# Pairing a helical minibinder with the strands of a DUF659 domain

A site that mixes nonpolar side chains, exposed backbone and charges poses a problem of fit: a binder must cover the greasy surface without stranding the polar groups beside it. A DUF659 domain-containing protein from Rhizophagus clarus presented such a site to an 80-residue minibinder. All structures and binding outcomes described here were predicted by computer, not measured.

Target sequence: MEVLFLKLPLLAIIMDKITDDYLRSVVNTIFYYRNEIKLVSVDFFEHVNNTTIEQVLMTTLTHFNIPFNLPRLFLSDSAAYMKKCYCEILSPLMPNLIYALCCAHILNLIGYV

Starting binder: PPPPSDSVILRKIKALVEAVDNGGDPDLDLDDINEPVSEEDIQGYMEEFNKLVEEYKFSPKKALKARIALAELLLKALSQ

At the outset, binder helix 3 lay across target strand residues including A12, I14, Y32, L73 and L75, while helix 2 covered the target loop from I98 to A100. Each mutant was compared with its parent, the best design up to that point. All carried paired mutations, so no outcome could be assigned to one alone.

## Helix 3 across the strands

Binder R67 lay against target I14, L75 and S76 and hydrogen-bonded to the S76 backbone, while binder E72 touched target Y32. R67Y and E72D, when placed in the parent, shifted predicted binding sharply for the worse. The binder moved, with its tyrosine now on target C102, C103 and I106, and its E39 lost a salt bridge to target R72. A new hydrogen bond from binder D72 to target Y32 apparently could not compensate.

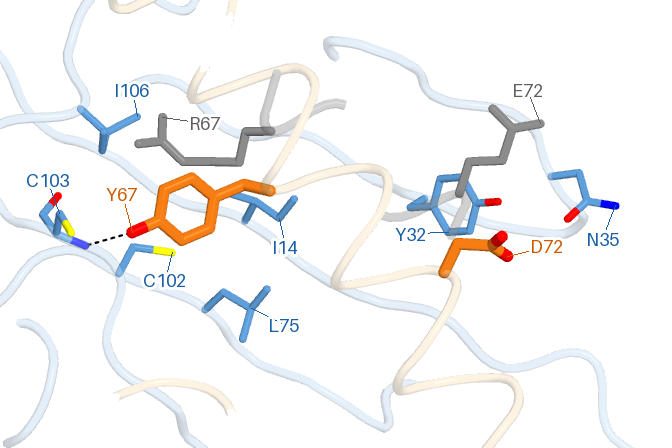
R67Y and E72D near target I14, Y32, L75 and C103, with old side chains gray, new ones orange and target residues blue. Dashes in these pictures mark polar contacts in a single prediction; a bond that most other predictions lack is treated as absent in the text.

E72K and L75A replaced that same glutamate and a leucine that contacted target L10, A12, Y32 and L73. The mutant showed improved predicted binding and became the parent. The lysine reached target I37 as well as Y32, while the alanine kept only Y32. Binder L70 and L74 gained contacts with target L75 and L73, respectively, and binder Q43 bonded to the target Y99 backbone. The smaller side chain may have let the helices settle differently.

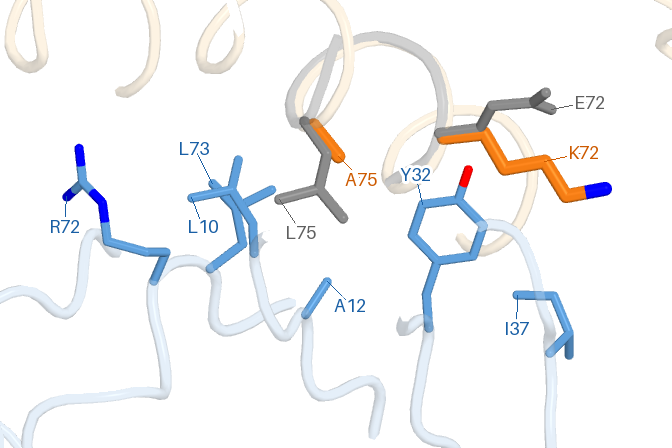
E72K and L75A beside target L10, A12, Y32, I37 and L73.

Binder L64 rested on target D16 and I30, a helical turn from R67 and its backbone bond. Were the binder to take on L64M and R67A, the expected result would be a large loss of binding. The mutant could not be placed reliably. Alanine offered neither the reach nor the hydrogen-bond donors of arginine, a plausible cause.

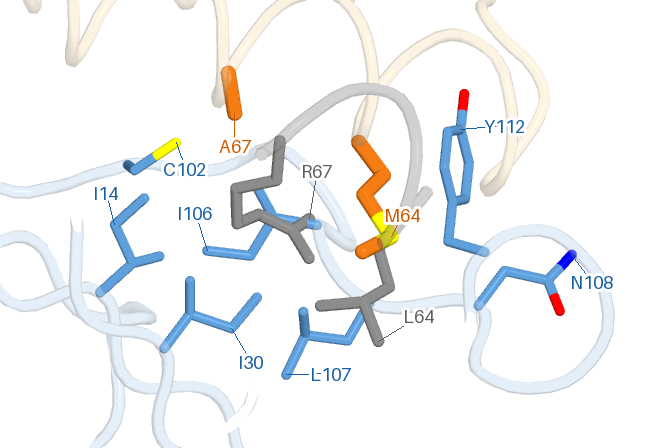
L64M and R67A with target I14, I30, C102 and I106.

## Helix 2 and the adjoining loop

Binder E39 paired with target R72 and touched I98, while binder M46 nestled among target L73, L75, I98, Y99 and A100. E39M and M46Y, introduced into the parent, shifted predicted binding unfavorably. The new methionine kept target I98 but could form no salt bridge. The tyrosine bonded to the target S76 backbone yet gave up L73, I98 and Y99, so lost charge pairing and altered packing may both have mattered.

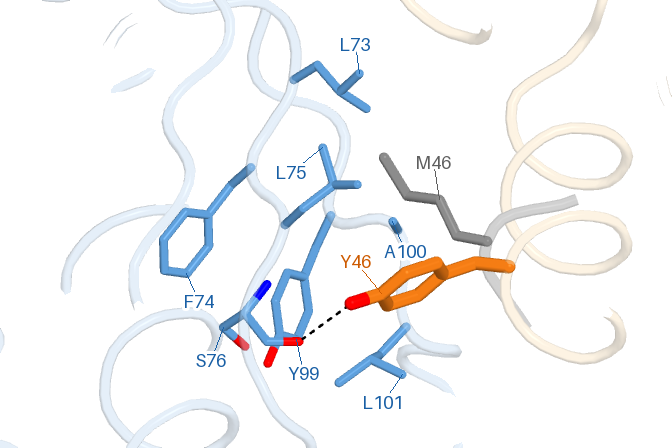
M46Y among target L73, L75, S76, Y99 and A100.

M46R and L70Y changed two binder residues that both touched target L75. This mutant showed greatly reduced predicted binding, with no dependable placement. Burying a charge in a nonpolar patch is costly, and the larger ring at position 70 may have added crowding.

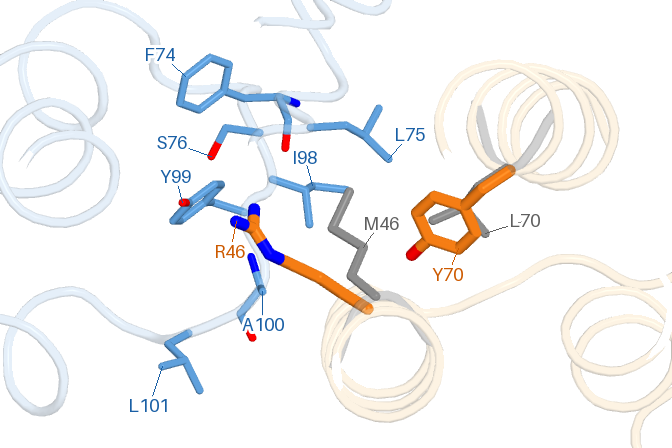
M46R and L70Y laid onto the parent's pose, near target L75, I98 and A100.

## The tip of helix 3 and the charged rim

Binder L74 touched target L73, and binder L78 touched target L10, L73 and I98. With L74V and L78V, the expected result would be a steep loss of binding. No credible complex emerged. Valine is shorter than leucine and less suited to a helix, and either property could have loosened this end.

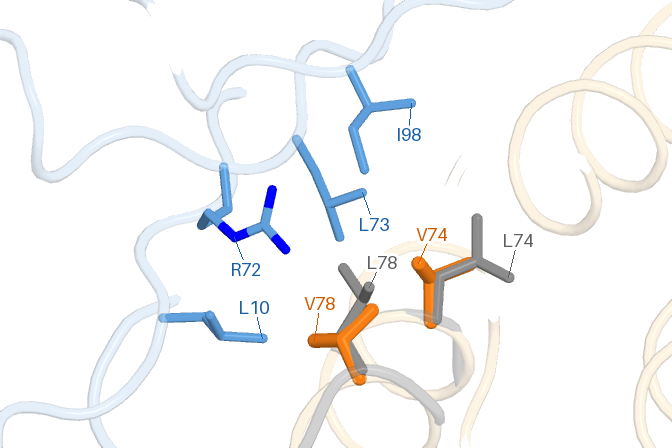
L74V and L78V laid onto the parent's pose, beside target L10, L73 and I98.

I42V and L78T shortened two binder side chains that shared target I98. In the parent, they moved predicted binding strongly downward. The valine still reached target I98, but the threonine only grazed L10, and binder M46 and L74 each lost a contact. A small polar residue probably left the nonpolar patch poorly covered.

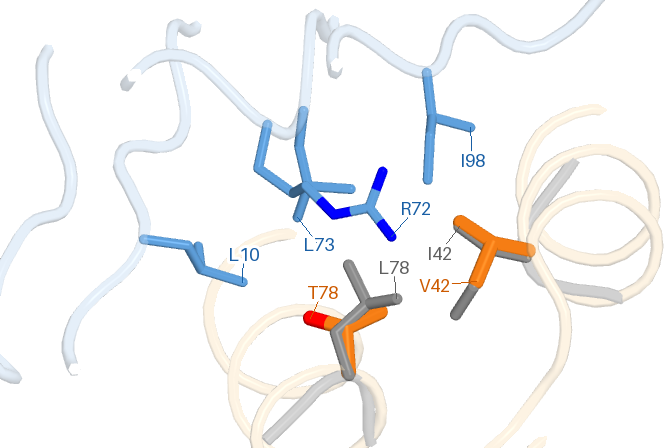
I42V and L78T near target L10, L73 and I98.

E39R and R67H altered the binder's partners for target R72 and the S76 backbone. The mutant showed much weaker predicted binding, and its position was uncertain. Arginine at 39 would have faced a like charge, while histidine may have been too short to preserve the backbone bond.

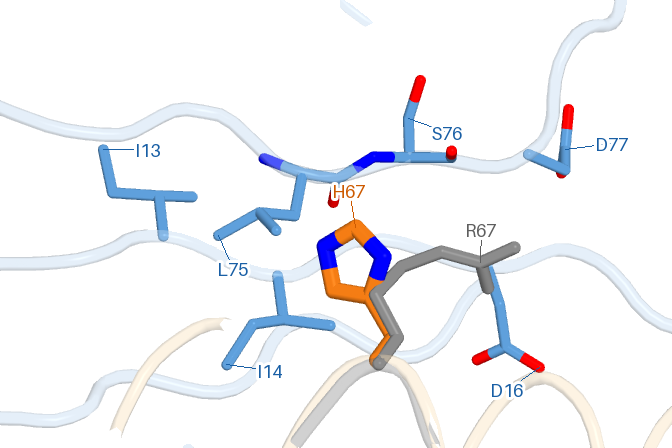
R67H laid onto the parent's pose, near target I14, D16, L75 and S76.

Binder E39 and L78 both touched target I98, the former also pairing with R72. Were they to become glutamines, through E39Q and L78Q, binding would be expected to fall steeply. The model found no convincing arrangement. The amides presumably supplied neither the charge of one residue nor the greasy surface of the other.

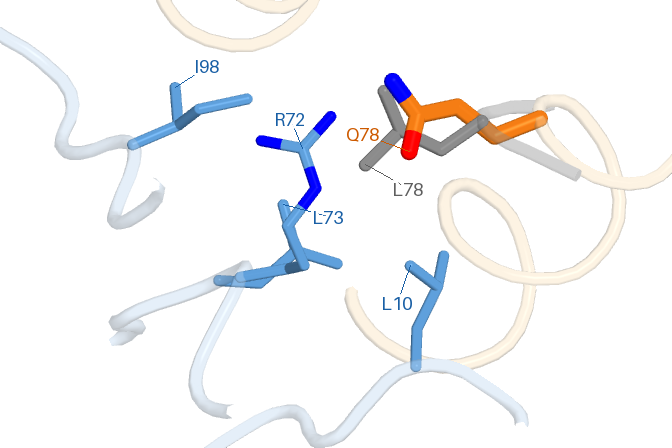
L78Q laid onto the parent's pose, beside target L10, R72, L73 and I98.

L74Y and L78F put aromatic rings in place of the leucines that met target L73. Placed in the parent, they lowered predicted binding severely. The tyrosine retained target L73, but the phenylalanine lay on L10 and R72, away from L73 and I98. Shape evidently mattered here as well as hydrophobicity.

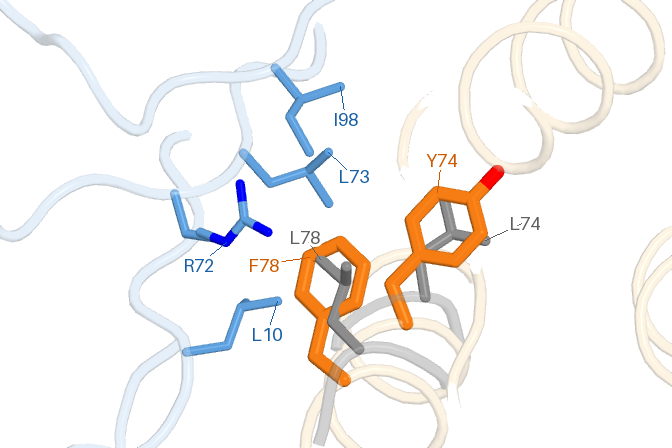
L74Y and L78F with target L10, R72, L73 and I98.

## The middle of helix 3 and its flanks

E39Q was also paired with A71M, at a binder alanine that faced target I14. This mutant showed sharply reduced predicted binding and had no trustworthy pose. Methionine may have overfilled a close approach between helix and strand, although the neutralized charge was an equally possible cause.

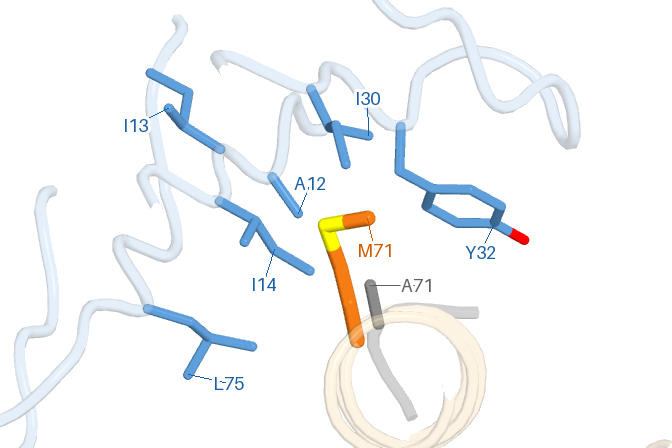
A71M near target A12, I14, Y32 and L75.

Binder A71 and A75 touched target I14 and Y32, respectively. Were the binder to take on A71I and A75L, a large loss of binding would be predicted. The isoleucine added target Y32 and L75, and the leucine regained L10 and A12, but the binder shifted and its salt bridge to target R72 broke. Extra contacts seemed to come at the cost of proper seating.

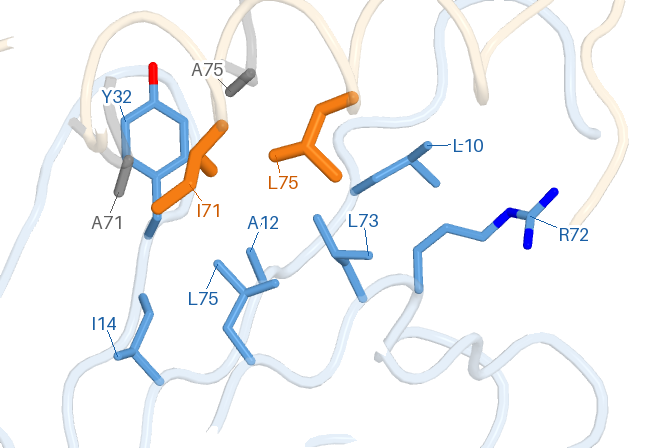
A71I and A75L against target L10, A12, I14, Y32 and L75.

Binder Q43 bonded to the backbone of target Y99 and L101, while binder K72 lay on target Y32 and I37. Q43K and K72P, placed in the parent, left predicted binding about where it was, and they were not kept. The lysine touched only target I98 and the proline only Y32. The contacts did not explain this tolerance, particularly of a proline within a helix.

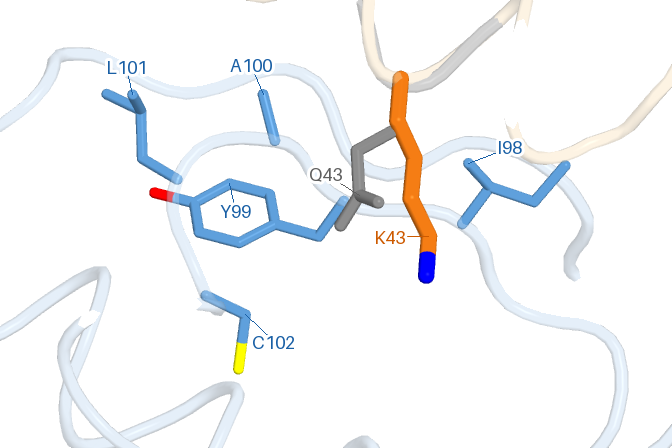
Q43K beside the target segment from I98 to C102.

E39D shortened the acid paired with target R72, and A75I enlarged the alanine on target Y32. The mutant showed improved predicted binding and became the new parent. Aspartate preserved the salt bridge, and isoleucine contacted target L10, A12, Y32 and L73, as the original leucine had. This patch could evidently accept bulk, at least while binder position 71 stayed small.

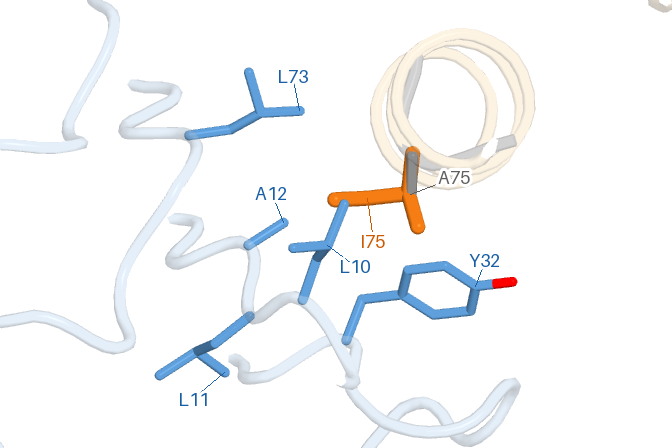
A75I among target L10, A12, Y32 and L73.

## Around target I14 and D16

In this parent, binder R67 formed a salt bridge with target D16 alongside its S76 bond, and binder A71 still faced target I14. With R67H and A71Y, the expected result would be a major loss of binding. The tyrosine spread over target I14, Y32, I37 and L75, while the histidine ended up on I106 in a displaced complex. The ring may have wedged the helix aside as its polar anchor was lost.

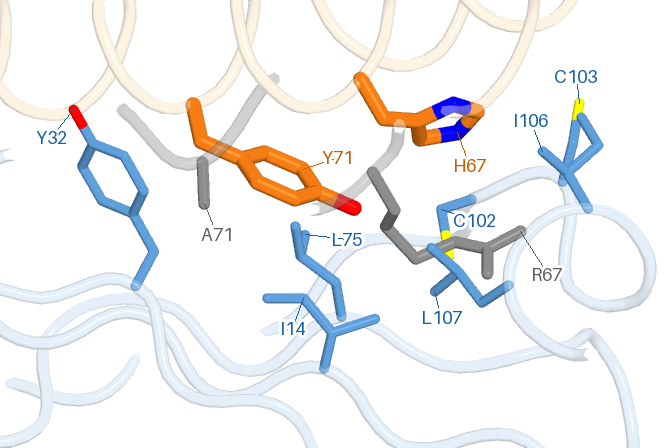
R67H and A71Y near target I14, Y32, L75 and I106.

Binder Q43 bonded to the target Y99 backbone and touched A100 and L101, across the interface from A71 on target I14. Q43W and A71L, placed in the parent, shifted predicted binding far downward, leaving no reliable pose. This agreed with the other enlargements at position 71, though tryptophan could also have clashed with the target loop.

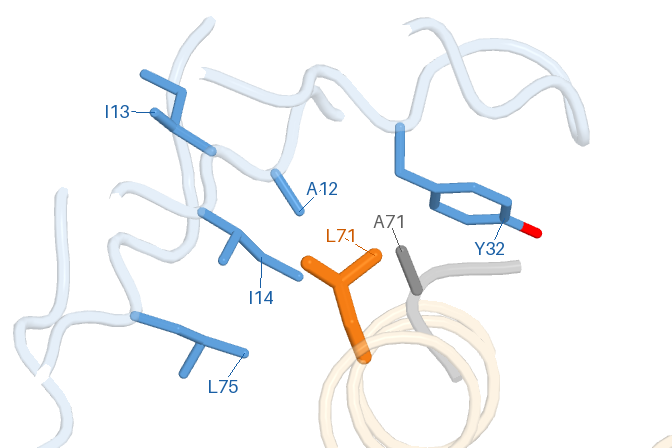
A71L beside target A12, I14, Y32 and L75.

L64R and R67L exchanged the binder's leucine and arginine, both of which contacted target D16. The mutant showed greatly reduced predicted binding. The relocated arginine paired with target D16, and the leucine touched I14, L75 and C102, but the S76 bond vanished and the binder shifted. Supplying the charge from another position apparently did not replace everything R67 had done.

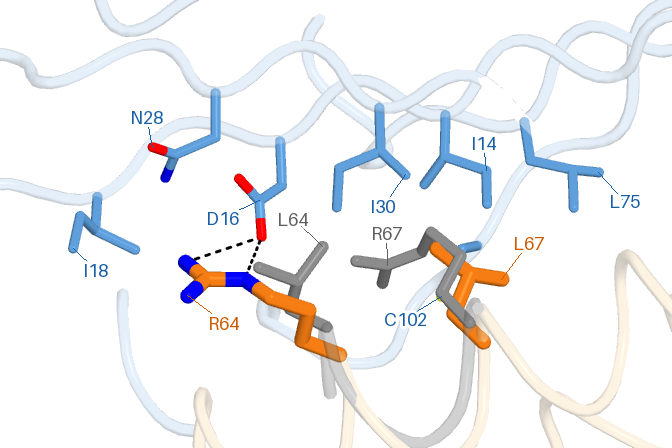
L64R and R67L with target I14, D16, I30, L75 and C102.

## What the target wants

The best design overall carried E39D, E72K and L75I relative to the start. It was predicted to bind better than the starting design, with a confidently modelled interface.

Final binder: PPPPSDSVILRKIKALVEAVDNGGDPDLDLDDINEPVSDEDIQGYMEEFNKLVEEYKFSPKKALKARIALAKLLIKALSQ

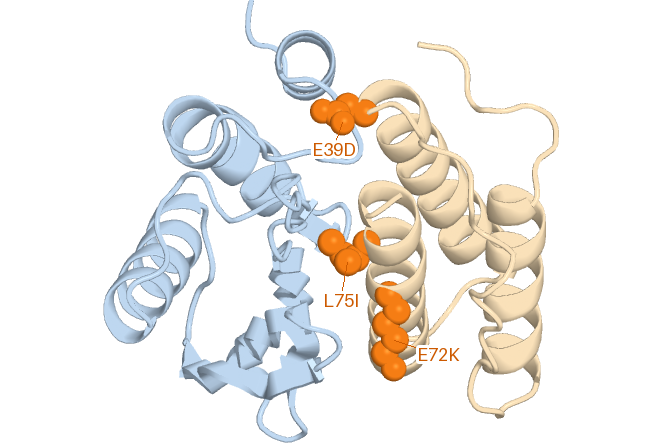
The final complex, with the target pale blue, the binder pale orange and side chains that differ from the start as orange spheres.

The predictions favored a nonpolar core held between polar anchors: an acid at binder position 39 for target R72, and arginine at 67 for target D16 and the S76 backbone. Within the core they favored methionine at 46, alanine at 71 against target I14, isoleucine at 75 over target A12 and Y32, and leucine at 78 against target L73 and I98. Binder I42, L64, L70 and L74 were also best retained, on thinner evidence, while positions 43 and 72 appeared more permissive.

With the caution that mutations were always tested in pairs, the predictions argued against removing the acid at 39, replacing R67, enlarging A71, or putting shorter, polar or aromatic side chains at 78.